# Side-chain requirements of an antibody Fv directed at a BRO-N domain-containing protein

The site on this BRO-N domain-containing protein from Acidithiobacillus posed a mixed chemical problem. A helix and neighbouring strands placed aromatic and aliphatic side chains beside carboxylates, histidines and exposed backbone, so a binder had to cover nonpolar surface without leaving buried polar groups unpaired. All structures and binding outcomes here were computed, not measured.

Target sequence: MGNAQHGPAVHIWRIAFQDMEMRTTSSDGIHVWIAQDDVMEALQIPDPAYALKSVAAEDRATLSLGTDAPDDESEPADLPLINEIAVYEIMARFPTMPAEAFKTWLMQLRHFYFEIVTHADEGTDEGAVTLQ

Starting Fv: VH: EVQLVQSGAEVKKPGSSVKVSCKASGYTFNDYAISWVRQAPGQGLEWMGEIIPTENLAYYAQKFQGRVTITADESTSTAYMELSSLRSEDTAVYYCARRKLGGGFYLDYWGQGTLVTVSS VL: NFMLTQPHSVSESPGKTVTISCTRSSGSISRNHVQWYQQRPGSAPTTVIYRDNERPSGVPDRFSGSIDSSSNSASLTISGLKTEDEADYYCQSFDSSTLSFVFGGGTKLTVL

In silico complex, binder last:
């Protein structure tokens, strides 16, 4: 197994789905990653732990937030993420009321990141974080 | 040689709908999104939404959500914007403009504009 | 979401230099690229600057764009002013939180 401790640096973009702010990112503009808890809330999943149980390891990631604050390392913020493949599978297995609108939003999110990543200088002023 | 040619001026009554067309030529239609921007008399530019034709994926400004529908017909290289429940403040020049997919969030070529007048 | 604020009007003499500002109300101006459009009376807008400081082919190099992070603003600078530069100028950026284009209110440039 490779010992790559850090993936590429990525930026968090907070993008609205209806009334919710969704925490999102992408490193390649092809796969989008969304905060796991935000997806569960947006889709109104009744049992998030059960819904996540079958998600493949390659469709999960973690962002390490706050790692550039060494004096406060006692509380490093980790943000669990799932990608669009996992989200689509969850929607198919747990069809809830918001799912159709969320599919459209996912397509919009994917195209946003295609534009941002293709341009390399997407102009963010926030520090990049690392997918793990 | 790039052209975005829009349909002619329209006079409409309040409560009706208008559908403006934008025919593209001189470039590969599917390489671009088509945005719609309006300008009320003496006022600034206001983005209404856009369509990515190959995906049939439309984005709408929140202000117009529910009143605007943006579509495209790849076979005729034509985009359409339909605005419903017209009110007098919808009197404006309506522009289509193209955005290169993968080029970022800027408009690189504009149609000539279509005046829509809403009056009783 | 955010607004882009421009001065309502600016004026300057031919041959001089003018700068038009575009200030972002919340979040960093550097978050998204800024574009500038010129609109002469009775005409459709045309792009004079994109991606903060790039010029489309055919736009003279006396048009330039810049970003000032400390004032949270973008600027369009036009040097060697000509009477044909008299137009309305709009800045534009993208609001990623709403996936929407945002235009500034526009600036009327008068060349006297």
């Amino acid at each position: 197994m490779g010992n790559a401790q850090h993936g590429p640096a990525v930026h968090i973009w907070r993008i609205a789905f209806q009334d919710m702010e969704m925490r999102t990112t992408s490193s390649d503009g092809i796969h989008v990653w969304i905060a796991q808890d935000d997806v569960m809330e947006a889709l109104q999943i009744p049992d998030p732990a059960y819904a996540l149980k079958s998600v493949a390891a390659e469709d999960r990631a973690t962002l390490s937030l706050g790692t550039d604050a060494p004096d406060d390392e006692s509380e490093p913020a980790d943000l669990p993420l799932i990608n669009e493949i996992a989200v689509y599978e969850i929607m198919a297995r747990f069809p809830t009321m918001p799912a159709e609108a969320f599919k459209t939003w996912l397509m919009q999110l994917r195209h946003f990141y295609f534009e941002i990543v293709t341009h390399a200088d997407e102009g963010t002023d926030e520090g990049a974080v690392t997918l793990q | 040689e790039v052209q975005l040619v829009q349909s002619g001026a329209e006079v409409k009554k309040p409560g009706s709908s208008v559908k403006v067309s934008c025919k593209a030529s001189g470039y590969t239609f599917n390489d671009y999104a088509i945005s719609w921007v309006r300008q009320a008399p003496g006022q600034g530019l206001e983005w209404m939404g856009e369509i990515i034709p190959t995906e049939n994926l439309a984005y709408y400004a929140q202000k117009f959500q529910g009143r605007v529908t943006i579509t495209a017909d790849e076979s005729t290289s034509t985009a359409y914007m339909e605005l419903s429940s017209l009110r007098s403040e919808d009197t404006a020049v309506y522009y289509c403009a193209r955005r290169k997919l993968g080029g970022g969030f800027y408009l690189d070529y504009w149609g000539q504009g279509t005046l829509v007048t809403v009056s009783s | 979401n955010f607004m882009l604020t421009q001065p309502h009007s600016v004026s300057e003499s031919p041959g001089k230099t003018v700068t038009i500002s575009c200030t972002r109300s919340s979040g960093s101006i550097s978050r998204n690229h800024v574009q500038w459009y010129q609109q002469r009376p009775g005409s459709a807008p045309t792009t004079v600057i994109y991606r903060d400081n790039e010029r489309p082919s055919g736009v003279p190099d006396r048009f330039s764009g810049s970003i000032d992070s400390s004032s949270n603003s973008a600027s369009l600078t036009i040097s060697g002013l000509k009477t044909e530069d008299e137009a309305d100028y709009y800045c534009q950026s993208f609001d990623s939180s709403t996936l929407s284009f945002v235009f500034g209110g526009g600036t009327k440039l008068t060349v006297l």

Residues were numbered sequentially along each chain, not by an antibody scheme, and those without a heavy-chain or light-chain label belong to the target. Each mutant was built from and compared with the current lead, initially the starting Fv.

## Mutant 1

Heavy-chain L57Y replaced a leucine lying against M107, Q108 and H111. Light-chain S28E, S30T and S97P replaced serines that, respectively, lacked a stable contact, grazed G123 and hydrogen-bonded backbone to backbone with A16. Owing to these replacements, the predicted complex weakened greatly. No reliable binding geometry emerged. Proline lacks an amide hydrogen and may have disrupted the A16 pairing, although its effect was not isolated.

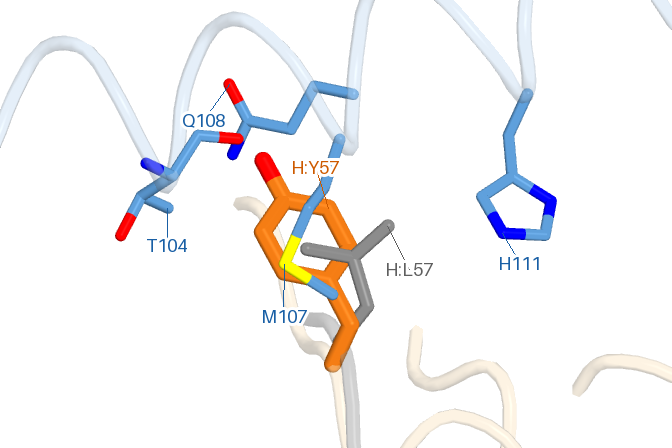
Heavy-chain L57Y overlaid on the lead's pose, with the old side chain gray, the new one orange and target M107, Q108 and H111 blue. The close-ups each come from a single predicted structure, whose polar contacts are dashed; some don't hold up in repeat predictions, and the text doesn't count them.

## Mutant 2

Heavy-chain E55T altered a contact with H111, and heavy-chain G102N a glycine whose backbone bonded to E115 and H119. Light-chain S30L and R51T changed residues that brushed G123 and hydrogen-bonded to H119, respectively. The outcome was a large loss of predicted binding. The Fv could not be placed with confidence, perhaps because two partners of H119 changed together.

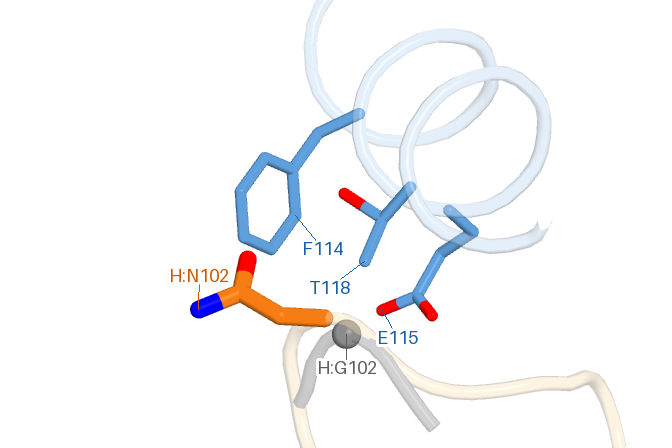
Heavy-chain G102N overlaid near target F114, E115 and T118.

## Mutant 3

Heavy-chain L57R changed the leucine against M107, while heavy-chain R99N removed the salt bridge to E115. Light-chain H33K replaced a hydrogen-bond partner of D121, and light-chain L99Y a leucine touching I15, Q108 and F112. Introduced into the current lead, they produced a severe loss in modelled binding. No dependable pose remained, and the missing charge pair was one plausible cause.

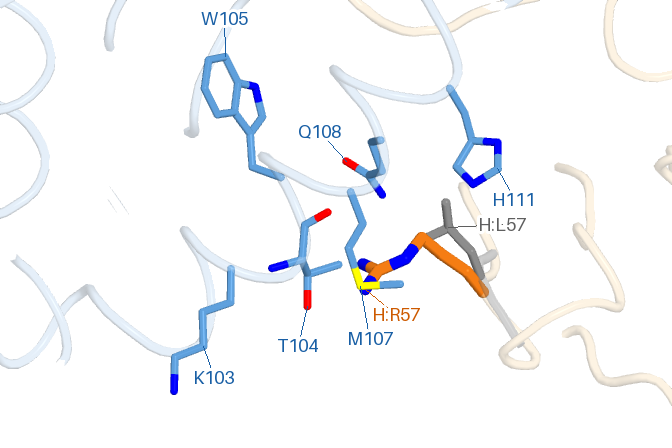
Heavy-chain L57R overlaid near target M107, Q108 and H111.

## Mutant 4

Heavy-chain A58K, K100E and G103A affected, in order, a backbone bond to Q108, a marginal contact with E115, and backbone bonds to E115 and H119. Light-chain R31S shortened a residue that lay on W13 and paired with the G123 backbone. Owing to this set, the modelled complex weakened sharply. Its geometry was uncertain, but a new carboxylate near E115 could have been repulsive.

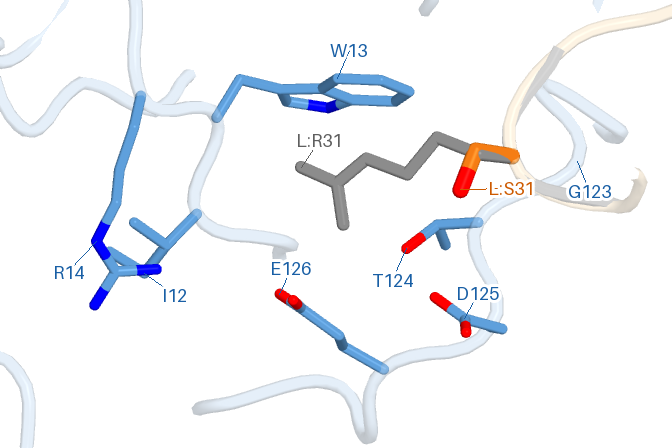
Light-chain R31S overlaid near target W13 and G123.

## Mutant 5

Heavy-chain I52N and Y59L replaced residues that covered H111 and hydrogen-bonded to the Q108 backbone, respectively. Light-chain R51G removed a partner of H119, and light-chain L99I reshaped the side chain against I15, Q108 and F112. The outcome was a steep fall in predicted binding. No credible pose was found, possibly because packing and hydrogen bonding were disturbed simultaneously.

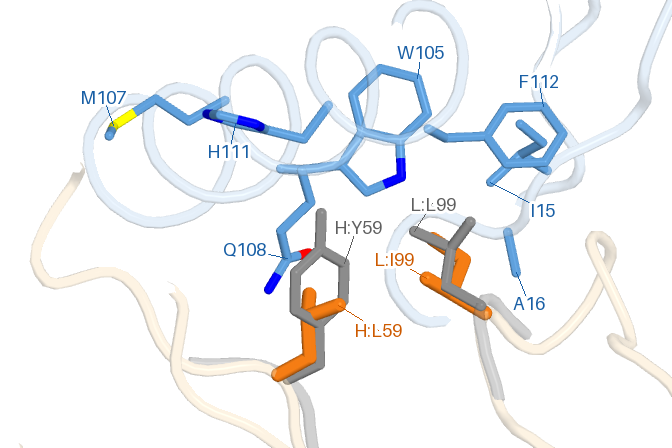
Light-chain L99I and heavy-chain Y59L overlaid near target I15, Q108 and F112.

## Mutant 6

Light-chain R31S alone replaced the arginine contacting W13 and G123. Introduced into the current lead, it produced no real change in predicted binding and was not retained. Serine only grazed W13 and lacked the G123 bond, suggesting that these contacts were dispensable and that mutant 4 had suffered from its heavy-chain replacements.

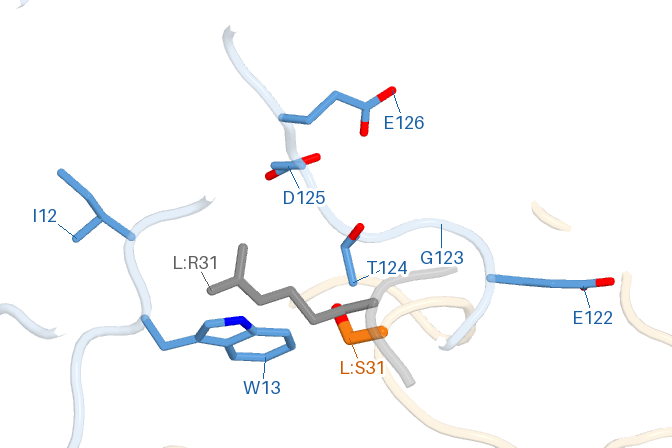
Light-chain R31S beside target W13 and G123.

## Mutant 7

Heavy-chain F105H exchanged the phenyl ring resting on F112 and E115 for an imidazole. Owing to this single replacement, the predicted complex weakened drastically. New contacts could not be assigned, but the smaller, more polar ring was probably a poor partner for F112.

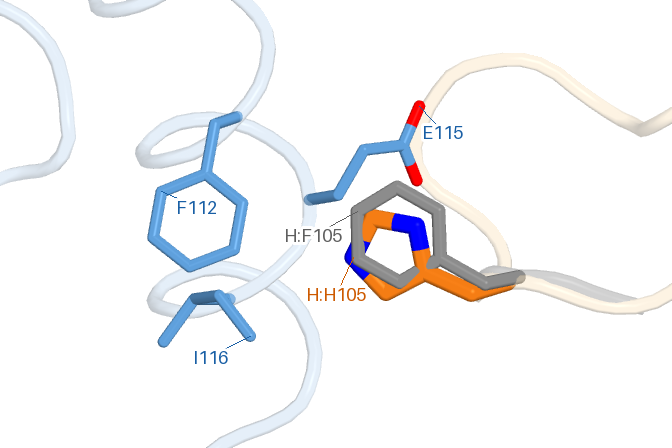
Heavy-chain F105H overlaid near target F112, E115 and I116.

## Mutant 8

Heavy-chain R99P and G102Y changed two partners of E115, while light-chain R51E and S97T changed residues bonded to H119 and A16, respectively. The outcome was a major loss of computed binding. No trustworthy pose resulted. Proline and tyrosine may have distorted CDR-H3, in addition to the loss of its salt-bridging arginine.

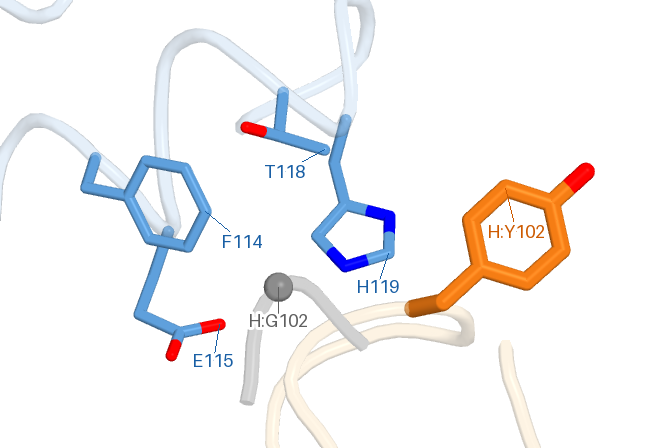
Heavy-chain G102Y overlaid near target E115, T118 and H119.

## Mutant 9

Heavy-chain E55W enlarged a residue touching H111, and heavy-chain K100I and G102V replaced a marginal and a hydrogen-bonded neighbour of E115. Light-chain R31S again shortened the arginine on W13. Introduced into the current lead, these produced a large drop in predicted binding. The pose was unresolved, and since the light-chain change had been neutral alone, the heavy-chain replacements were the likelier cause.

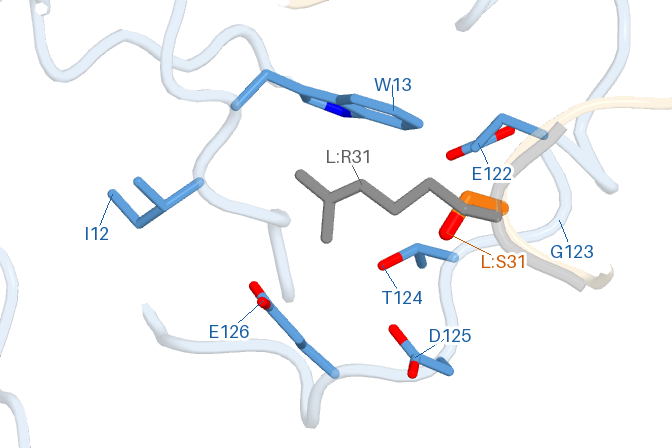
Light-chain R31S overlaid near target W13, G123 and E126.

## Mutant 10

Heavy-chain I52R, R99K and G104I altered, respectively, packing against H111, the E115 salt bridge, and a glycine bonded to E115 and H119. Light-chain H33F removed a hydrogen-bond partner of D121. Owing to these replacements, the computed complex weakened greatly. It had no well-defined arrangement, so conserving the charge opposite E115 apparently did not suffice amid the other changes.

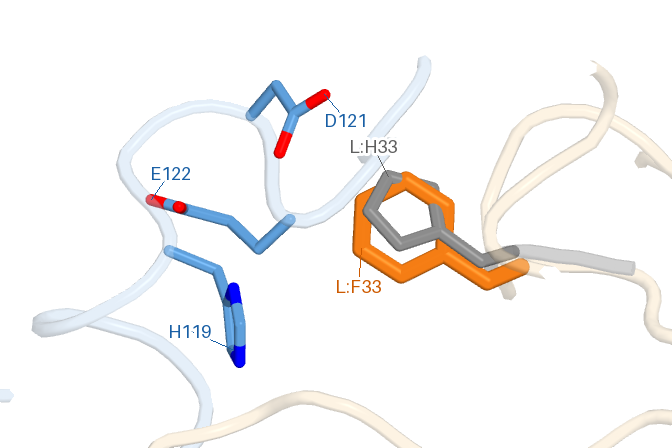
Light-chain H33F overlaid near target H119, D121 and E122.

## Mutant 11

Heavy-chain E55S trimmed a neighbour of H111, while heavy-chain R99Y, G102F and F105N replaced residues gathered around E115, the last also touching F112. The outcome was a severe loss of predicted binding. No reliable pose emerged. Given mutant 7, losing the native phenyl ring could have contributed.

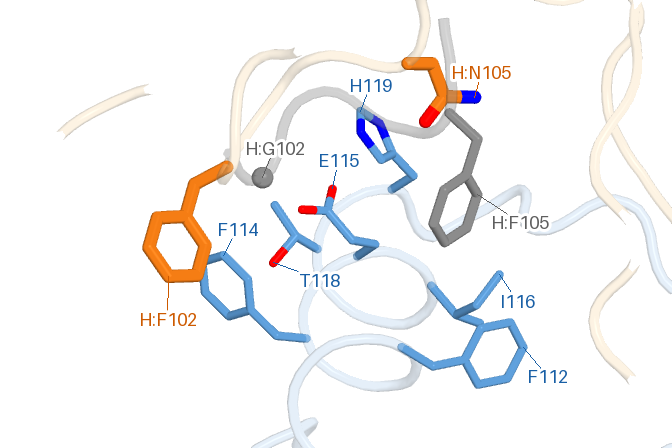
Heavy-chain G102F and F105N overlaid near target F112, E115 and H119.

## Mutant 12

Heavy-chain F105L substituted an aliphatic side chain for the ring against F112 and E115. Introduced into the current lead, it produced a large loss in modelled binding. The Fv again lacked a convincing placement. As neither leucine nor histidine served, the position seemed to require phenylalanine's combination of size, flatness and hydrophobicity.

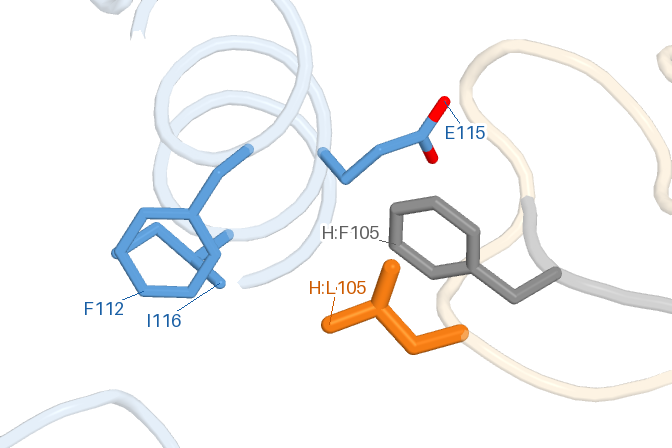
Heavy-chain F105L with target F112, E115 and I116.

## Mutant 13

Heavy-chain Y59F removed the hydroxyl from a tyrosine bonded to the Q108 backbone. Light-chain S28T changed a serine without stable contacts, light-chain R31M the arginine at W13 and G123, and light-chain S96V a serine against W13 and F112. Owing to these replacements, the predicted complex strengthened greatly, and this mutant became the current lead.

Heavy-chain F59 lay against Q108 and H111, and light-chain V96 reached I15 as well as W13 and F112. Light-chain M31 preserved the arginine's contacts, while light-chain T28 grazed E126. Better nonpolar burial probably outweighed the loss of the tyrosine's hydrogen bond and those from heavy-chain G103 and G104 to H119, although no single replacement could be credited.

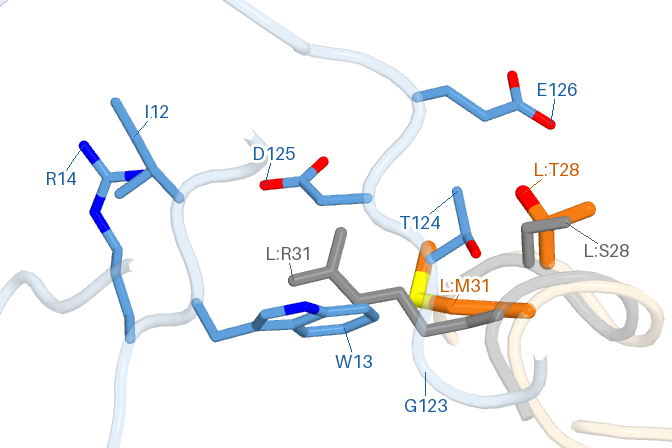
Light-chain R31M and S28T beside target W13, G123 and E126.

## Mutant 14

Heavy-chain L57W enlarged the leucine that now rested on M107 and Q108. The outcome was a steep loss of predicted binding. No dependable pose was obtained. The indole may have been too bulky against the helix, consistent with the tyrosine and arginine results in mutants 1 and 3.

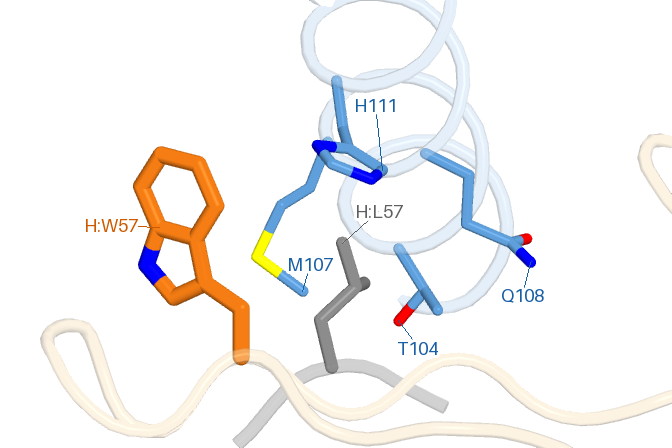
Heavy-chain L57W overlaid near target M107, Q108 and H111.

## Mutant 15

Heavy-chain G102N and G103K replaced glycines that bonded to and brushed E115, respectively. Light-chain S97L changed the backbone partner of A16, and light-chain L99W the leucine on I15, Q108 and F112. Introduced into the current lead, they produced a major loss in computed binding.

The Fv shifted: heavy-chain N102 bonded through its backbone to E21, heavy-chain K103 found no stable partner, light-chain L97 grazed Q132, and light-chain W99 lay on R14, I15 and A16. Heavy-chain R99, G104 and F105 lost their respective contacts with H111, E115 and F112, suggesting that added bulk had displaced CDR-H3 from its seat on the helix.

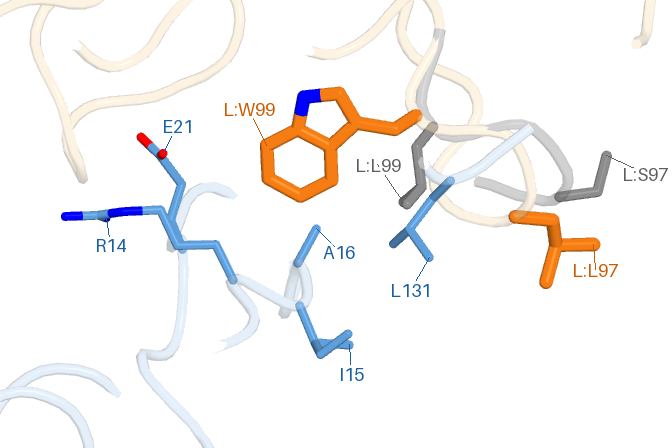
Light-chain L99W and S97L near target R14, I15 and A16, with the earlier binder overlaid on the new pose.

## Mutant 16

Heavy-chain E55Y replaced a glutamate that only skimmed M107 in the current lead. Owing to this replacement, the modelled complex weakened sharply. No credible pose remained, and so slight an original contact did not explain the result.

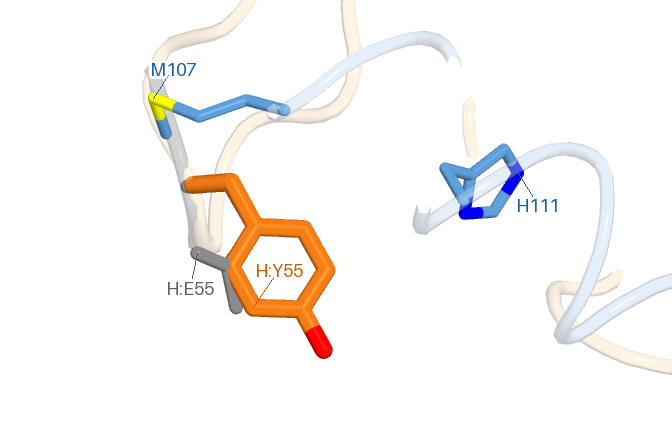
Heavy-chain E55Y overlaid near target M107 and H111.

## Mutant 17

Light-chain S97F replaced the serine paired with the A16 backbone. The outcome was a gain in predicted binding, and the replacement was retained. Phenylalanine kept the backbone bond and spread over R14, I15, A16 and E21, although heavy-chain F105 lost contact with I116. Broader coverage of the strand surface probably accounted for the gain.

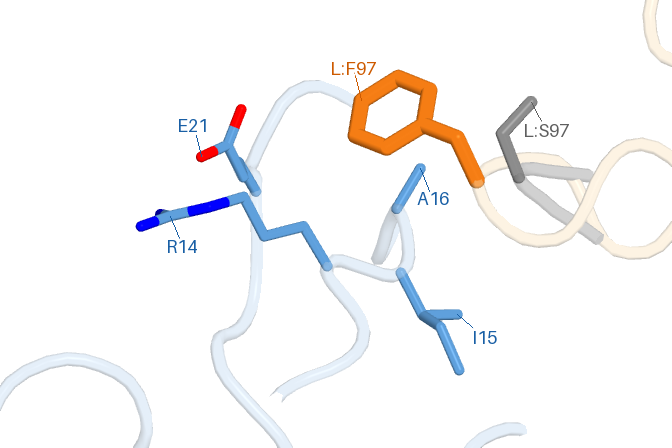
Light-chain S97F beside target R14, I15, A16 and E21.

## The resulting design and the target's preferences

Mutant 17 was the best design overall, with predicted binding far above that of the starting Fv. It carried heavy-chain Y59F and light-chain S28T, R31M, S96V and S97F.

Final Fv: VH: EVQLVQSGAEVKKPGSSVKVSCKASGYTFNDYAISWVRQAPGQGLEWMGEIIPTENLAFYAQKFQGRVTITADESTSTAYMELSSLRSEDTAVYYCARRKLGGGFYLDYWGQGTLVTVSS VL: NFMLTQPHSVSESPGKTVTISCTRSSGTISMNHVQWYQQRPGSAPTTVIYRDNERPSGVPDRFSGSIDSSSNSASLTISGLKTEDEADYYCQSFDVFTLSFVFGGGTKLTVL

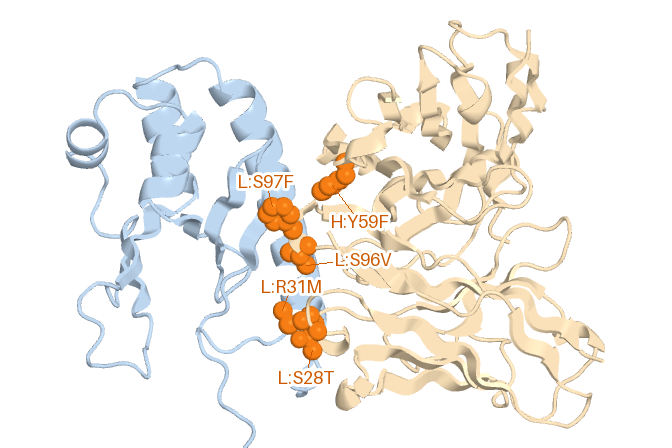
The final complex, with the target pale blue, the binder pale orange and side chains differing from the start as orange spheres.

The predictions favored nonpolar coverage of W13, I15 and F112 by light-chain F94, V96 and L99 together with heavy-chain F105, where neither histidine nor leucine was tolerated. On the strand, they favored phenylalanine at light-chain 97, adding packing to an intact backbone bond. Along the helix, heavy-chain I52, L57 and F59 covered M107, Q108 and H111. The polar pair E115 and H119 was met by heavy-chain R99, light-chain R51 and the backbone of heavy-chain G102 to G104, although these arginines and glycines were only ever replaced alongside other residues.

Light-chain 31 appeared permissive, whereas the predictions disfavored large aromatics at heavy-chain 55 and 57 and every combination that altered the CDR-H3 glycines. Overall, they favored closely fitted hydrophobic side chains on the strand and helix, with a compact, positively charged loop preserved opposite E115.